Mutating a minibinder against a Paenibacillus Nudix hydrolase

The target is a Nudix hydrolase domain-containing protein from Paenibacillus.

Target sequence: MIVTLHESGWPEPGMGLKYVVIVMKQGEDWILVRHRERSTWEFAGGHIEAGESPDEAAARELYEETGVEAYKLYPLGVYSVRSEEVPASYGMLYFAAVDKFGPLPPYEMEEIRRFREIPEAVTYPGIYPTLIARVTEYTKQLS

Starting binder: SAYAEAMEKVVEKALKEGKIKDPDELRQRFDRKMDDNLLIRLANGPGPDKGLTPAEREARLIQEVVAQIEAELAQ

Predicted starting complex, target first:
């Protein structure tokens, strides 16, 4: 399995983004959610819906999965995931600096939690290190 | 394909039972579930699929997705 970060400039016309992933932080804490049917932690995200821009999908997924009420959203670029058996799929990586949460909406997520350090039990362990490294580099530049 | 056959059986049954009105919405939900479950398997390694052929892994993935969809329709 190969995870690749693409620099700015979407590489090809006609290659559709399938997902958004939003790495949320509040201060130095990472914000993750847990699906009601799982015991693992994940960043907010999901599929981009028909007629939806990546920014619209990111805002929608953030609300649906975390109940966030105030935040700043920063697109960090396209990433891809592929293997010998599975063709490349593409997502947009975002960083979100959270100011305020509301109640967790009654959708798929059972819990939202703050972590000083990324927990060991994550839903996508082979993918997340690449995304976390990008966000960490970006947030260093902000400070 | 085995995935398409499994999906269309569930769509046809859900329509006959009046559980859905829009079969294309259900097909899109299937495709999203397939994507999600496949990414989870890629990200975690073979696990319980160790030693299975590619065809056997695909069959288990399809069975899991069908089960997830049917559970949602029963709610």
């Amino acid at each position: 399995m190969i995870v690749t970060l693409h620099e700015s400039g979407w590489p090809e016309p006609g290659m559709g983004l399938k997902y958004v992933v939003i790495v949320m932080k509040q201060g130095e804490d990472w914000i993750l959610v847990r699906h009601r049917e799982r015991s693992t932690w994940e960043f907010a995200g999901g599929h981009i819906e028909a007629g939806e821009s990546p920014d619209e999908a990111a805002a929608r997924e953030l609300y649906e999965e975390t109940g966030v009420e105030a935040y700043k959203l920063y697109p960090l670029g396209v990433y891809s995931v592929r293997s010998e058996e599975v063709p490349a799929s593409y997502g947009m990586l975002y960083f979100a600096a959270v100011d305020k949460f509301g109640p967790l909406p009654p959708y798929e997520m059972e819990e939202i939690r703050r972590f000083r350090e990324i927990p060991e039990a994550v839903t996508y362990p082979g993918i997340y290190p690449t995304l976390i490294a990008r966000v960490t580099e970006y947030t260093k530049q902000l400070s | 394909s085995a995935y398409a056959e499994a999906m269309e059986k569930v769509v046809e049954k859900a329509l006959k039972e009046g559980k859905i009105k829009d079969p294309d919405e259900l097909r899109q939900r299937f495709d999203r579930k397939m994507d999600d479950n496949l990414l989870i398997r890629l990200a975690n390694g073979p696990g319980p699929d160790k030693g299975l052929t590619p065809a056997e892994r695909e069959a288990r993935l399809i069975q899991e997705v069908v089960a997830q969809i049917e559970a949602e329709l029963a709610q």

All structures and binding outcomes here are predictions from modeled complexes, and none is a measurement.

Step 1 is Asp36→Asn + Leu39→Val, and the consequence is much weaker predicted binding. In the starting design, Leu39 on binder helix 2 rests against the target's Tyr19, Val81 and Tyr124, while Asp36 only grazes the target's His47. The variant cannot be placed reliably, so its contacts are unknown. Valine may be too short for that hydrophobic patch, though the lost charge could also matter. The starting design remains the reference.

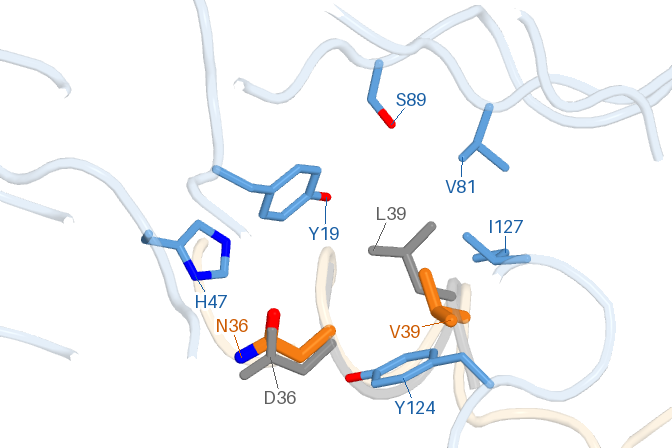
Leu39→Val + Asp36→Asn laid onto the earlier pose near target Tyr19, His47, Val81 and Tyr124, with old side chains gray, new ones orange and target residues blue. Dashes in these pictures mark polar contacts in a single prediction; the text counts only contacts that most of the models share.

Step 2, Ala43→Asp + Ala71→Arg, is a predicted improvement on the reference. Ala43 touched the target's Tyr124 and Ile127 and made a backbone hydrogen bond with its Gly126. Aspartate hydrogen bonds to the target backbone at Gly126 and Ile127 and also reaches Met1 and Pro125. Exposed backbone NH groups are good partners for a carboxylate, which may explain the fit. On helix 3, Arg71 forms a salt bridge with the target's Glu37, where alanine had no steady contact. Either mutation could account for the gain, and both carry forward.

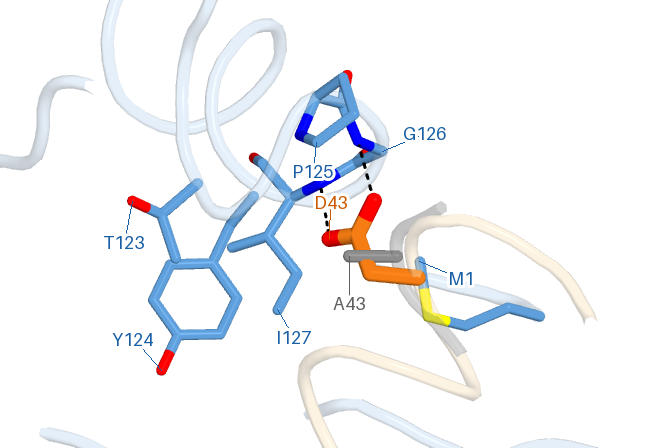
Ala43→Asp beside target Met1 and the stretch from Thr123 to Ile127.

In step 3, when Lys50→Ala + Glu72→Asp is introduced, modeled binding improves. Binder position 50 lies in a loop and makes no lasting target contact either way. On helix 3, Glu72 sat near the like charge of the target's Glu108. The shorter aspartate is still near Glu108, and now Glu37 too, but gains a salt bridge with the target's Arg36. That bridge is the likeliest benefit, although it is not tested alone. Both mutations join the reference.

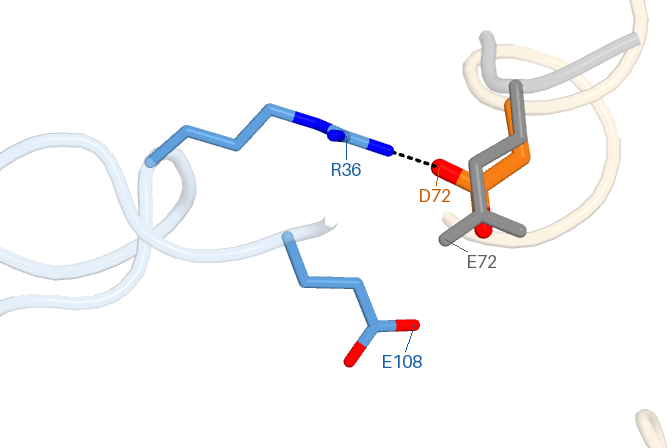
Glu72→Asp with target Arg36 and Glu108.

In step 4, the Gln75→Arg variant is predicted to perform better than the reference. At the binder's C-terminus, glutamine only brushed the target's Arg36, whereas arginine lies against it. The charges are alike, but guanidinium groups can stack, and the added contact may outweigh the repulsion. Binder Glu64 also comes near the target's Glu37, another like-charge pairing. This is a lone mutation, so the gain belongs to Arg75, which is kept.

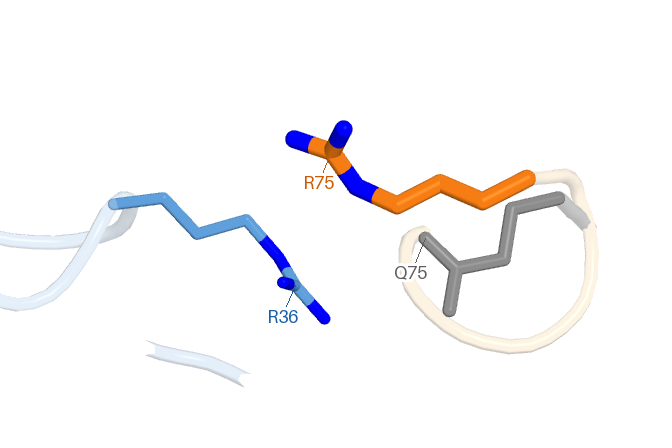
Gln75→Arg next to target Arg36.

Step 5 carries Leu39→Phe + Arg75→Ser and falls far short of the reference in predicted binding. Leu39 now sits against the target's Tyr19, Tyr124 and Ile127, and phenylalanine trades those for Met1 and Val81, suggesting that the ring cannot occupy the same spot. Serine gives up most of the contact with the target's Arg36, and binder Gln68 leaves the target's Glu37. Both mutations are dropped.

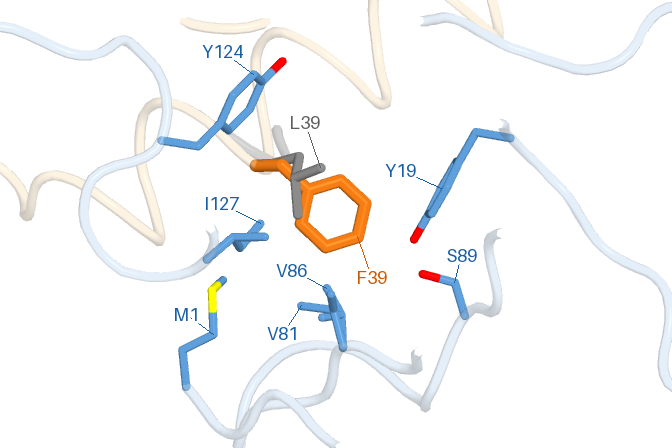
Leu39→Phe among target Met1, Tyr19, Val81, Tyr124 and Ile127.

Step 6, Ile40→Gly + Asp43→Asn, greatly weakens predicted binding, and no dependable pose emerges. In the reference, Ile40 on helix 2 contacts the target's Arg38, Thr123 and Tyr124. Glycine removes that side chain and tends to destabilize helices. Asparagine keeps the size of Asp43 but lacks the charge that probably strengthens its hydrogen bonds to the target backbone. The reference stands.

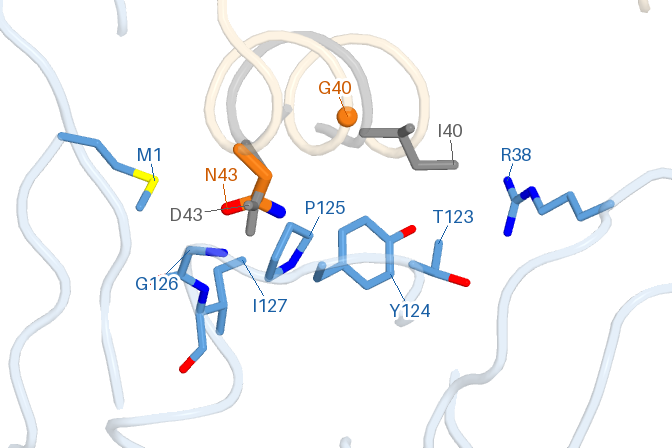
Asp43→Asn + Ile40→Gly near target Met1, Arg38 and Thr123 through Ile127.

Step 7, Asp35→Asn + Asn44→Phe, is a large predicted regression, again without a trustworthy placement. Both original residues make polar contacts from helix 2. Asp35 has a salt bridge with the target's Lys18 and a hydrogen bond to His47, while Asn44 hydrogen bonds to the target's Thr123 backbone and touches Pro125. A neutral amide cannot form the salt bridge, and a phenyl ring cannot supply the hydrogen bond, so either loss could be responsible. Neither mutation is kept.

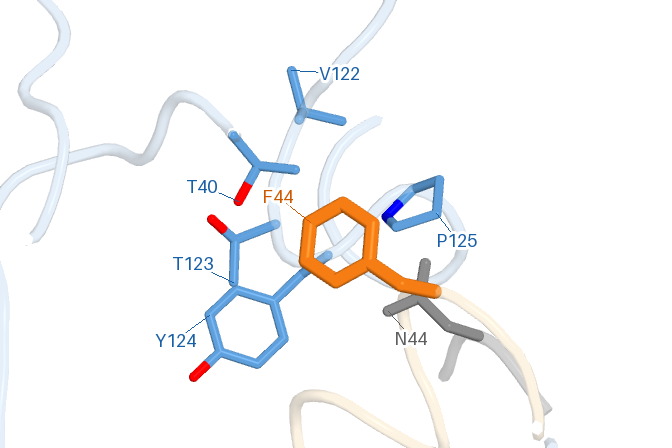
Asn44→Phe laid onto the earlier pose near target Thr40 and Val122 through Pro125.

When step 8 introduces Asp36→Thr + Leu42→Lys, modeled binding declines steeply and the pose becomes uncertain. Leu42 on helix 2 leans on the target's Val86, a nonpolar partner that probably suits leucine better than a charged lysine. Asp36 only skims the target's Tyr19, His47 and Tyr124, so its contacts say little about its share of the loss. The reference is unchanged.

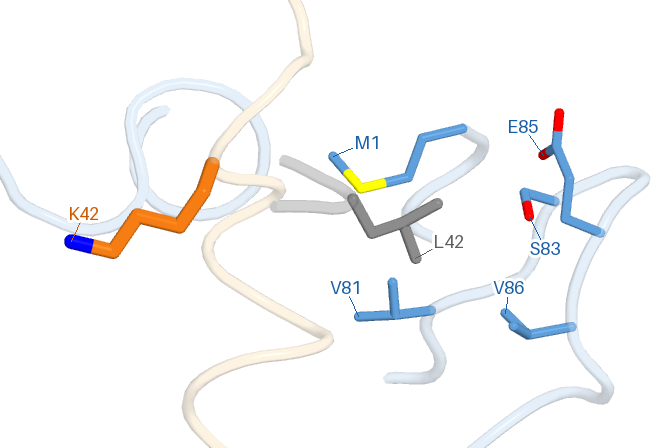
Leu42→Lys laid onto the earlier pose near target Val81, Ser83, Glu85 and Val86.

In step 9, the Leu39→Phe + Leu42→Phe variant is predicted to perform far worse than the reference. Phe39 keeps the target's Tyr19 and Tyr124 and adds Val81 and Val86, but loses Ile127. Phe42 keeps the target's Val86 and adds Glu85. The broader contact does not explain the decline, though rigid rings may fit less snugly than leucines. Both leucines stay.

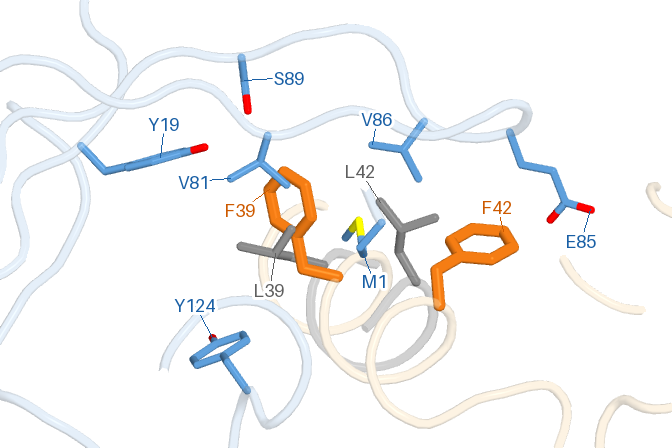
Leu39→Phe + Leu42→Phe with target Tyr19, Val81, Glu85, Val86 and Tyr124.

Step 10 carries Ile40→Thr + Asp43→Ser and underperforms the reference by a wide predicted margin. Threonine makes only glancing contact with the target's Arg38, Thr123 and Tyr124, where isoleucine sat firmly. Serine hydrogen bonds to the target backbone at Tyr124 and Gly126, but loses the bond to Ile127 and the contacts with Met1 and Pro125. Binder Leu39 also shifts from the target's Ile127 to Val81. Smaller polar groups seem to hold this loop less well, and the pair is discarded.

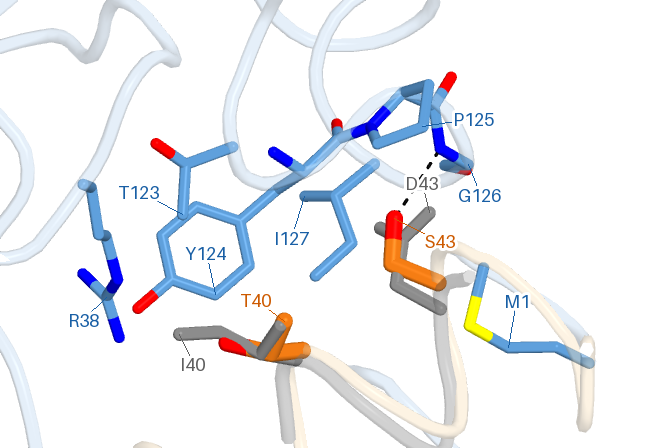
Asp43→Ser + Ile40→Thr beside target Met1, Arg38 and Thr123 through Ile127.

Step 11, Asp43→Ala + Asp72→Glu, weakens predicted binding. Both positions revert to their starting residues. Alanine retains the backbone hydrogen bond with the target's Gly126 but loses the one to Ile127, and Glu72 has no steady partner in place of the target's Arg36. Binder Lys33 loses a salt bridge with the target's Glu108, and a new one between binder Arg32 and target Glu49 evidently does not make up the difference. The aspartates remain, though their contributions cannot be separated.

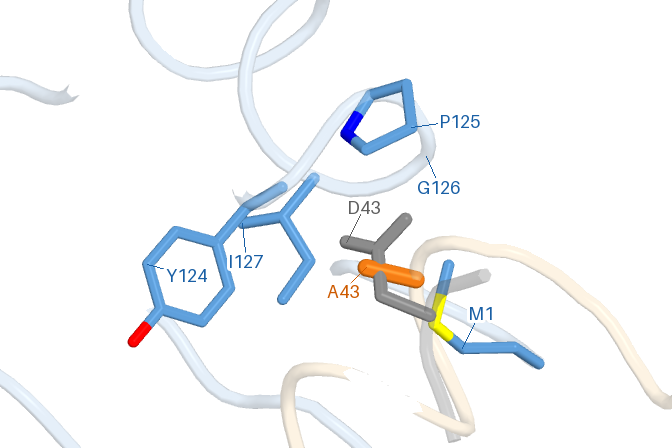
Asp43→Ala with target Met1 and Tyr124 through Ile127.

Step 12, Ile40→Val + Leu42→His, is a predicted regression from the reference. Valine holds on to the target's Tyr124 but no longer reaches Arg38 or Thr123. Histidine touches the target's Glu85 as well as Val86, while binder Asp43 slips away from the target's Met1 and Pro125. The drop is milder than in the glycine and threonine variants at position 40, which fits a need for nonpolar bulk, although the accompanying mutations differ. Neither mutation carries forward.

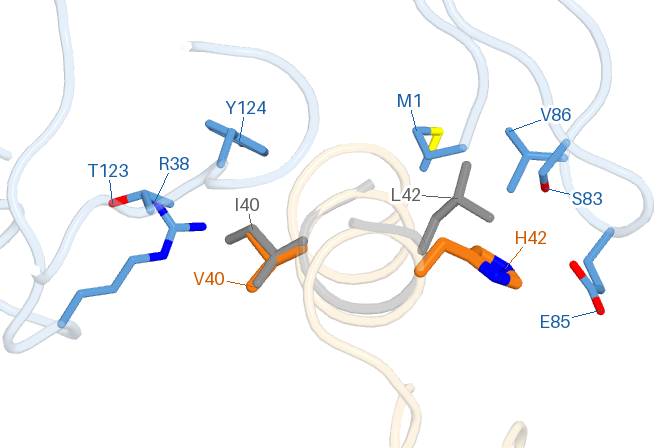
Leu42→His + Ile40→Val near target Arg38, Glu85, Val86, Thr123 and Tyr124.

With Leu42→Tyr + Arg71→Thr introduced in step 13, modeled binding declines sharply. Tyrosine contacts the target's Glu85 instead of Val86, and threonine cannot replace the salt bridge from Arg71 to the target's Glu37. Binder Leu38 picks up Val86, but the binder's Lys33, Leu39 and Asp43 all lose contacts, suggesting a disturbance across the interface. The reference holds.

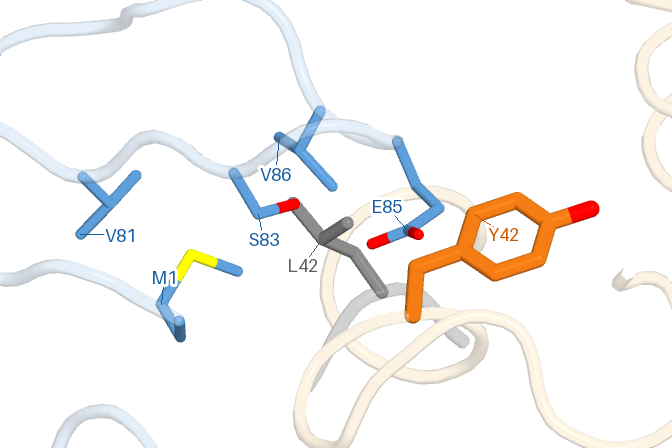
Leu42→Tyr beside target Ser83, Glu85 and Val86.

In step 14, the Tyr3→Gln + Arg32→Asn variant is predicted to perform better than the reference. Position 3 on helix 1 has no steady target contact before or after, and Asn32 on helix 2 rests against the target's His47 just as arginine did. The only other difference is that binder Asp43 loses touch with the target's Pro125, so the contacts do not explain the gain. Both mutations enter the reference.

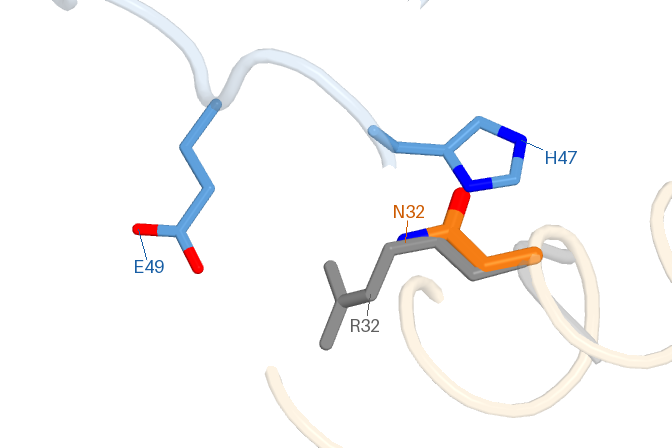
Arg32→Asn with target His47 and Glu49.

Step 15 carries Asp35→Leu + Arg75→Glu and is predicted to underperform the reference badly, with no reliable pose. Leucine cannot make Asp35's salt bridge with the target's Lys18, a liability it shares with the asparagine tried earlier. Glutamate at 75 might be expected to attract the target's Arg36, but any such benefit fails to rescue the pair. Both are set aside.

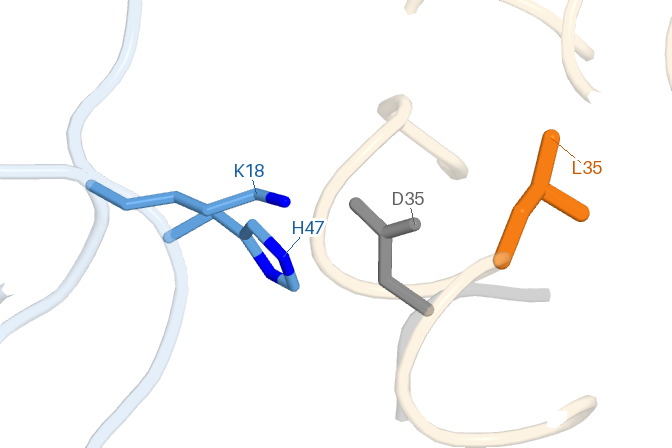
Asp35→Leu laid onto the earlier pose near target Lys18 and His47.

Step 16, Asp36→Ala + Leu39→Met, leads to much weaker predicted binding. Methionine keeps leucine's contacts with the target's Tyr124 and Ile127 and adds Met1 and Val81, while alanine grazes the target's His47 and Tyr124 much as aspartate did. These contacts do not account for the loss. Methionine's flexibility may carry a cost, or Asp36 may matter more than its light contact suggests. Neither mutation is retained.

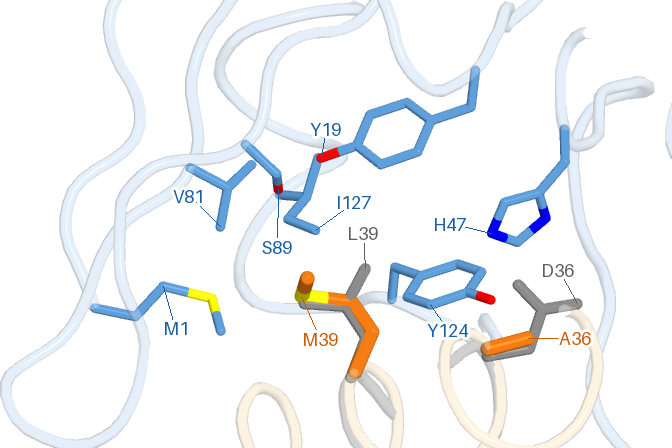
Leu39→Met + Asp36→Ala among target Met1, His47, Val81, Tyr124 and Ile127.

The best design overall is the reference from step 14, carrying Tyr3→Gln + Arg32→Asn + Ala43→Asp + Lys50→Ala + Ala71→Arg + Glu72→Asp + Gln75→Arg. It is predicted to bind far better than the start, with a confidently modeled interface.

Final binder: SAQAEAMEKVVEKALKEGKIKDPDELRQRFDNKMDDNLLIRLDNGPGPDAGLTPAEREARLIQEVVAQIERDLAR

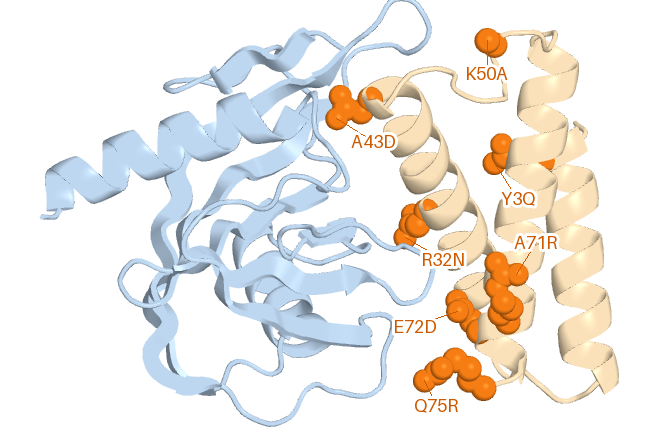
The whole final complex, with the target pale blue, the binder pale orange and side chains that differ from the start as orange spheres.

The predictions favor a helix 2 with medium-sized aliphatic side chains: Leu39 against the target's Tyr124 and Ile127, Ile40 against Arg38, Thr123 and Tyr124, and Leu42 against Glu85 and Val86. Around them, they favor short polar residues, with Asp43 and Asn44 bonding to the backbone of the target's Thr123 to Ile127 stretch and Asp35 pairing with its Lys18.

Charged residues complete the modeled interface. Binder Lys33, Arg57, Arg71 and Asp72 pair with the target's Glu108, Glu85, Glu37 and Arg36, respectively, and binder Arg75 lies against Arg36 despite the like charge.

The predictions argue against rings at binder positions 39 and 42, other replacements for those leucines, smaller side chains at 40, and removing the negative charge at 35, 36 or 43. Each of those changes came paired with another, so they are cautions rather than isolated effects.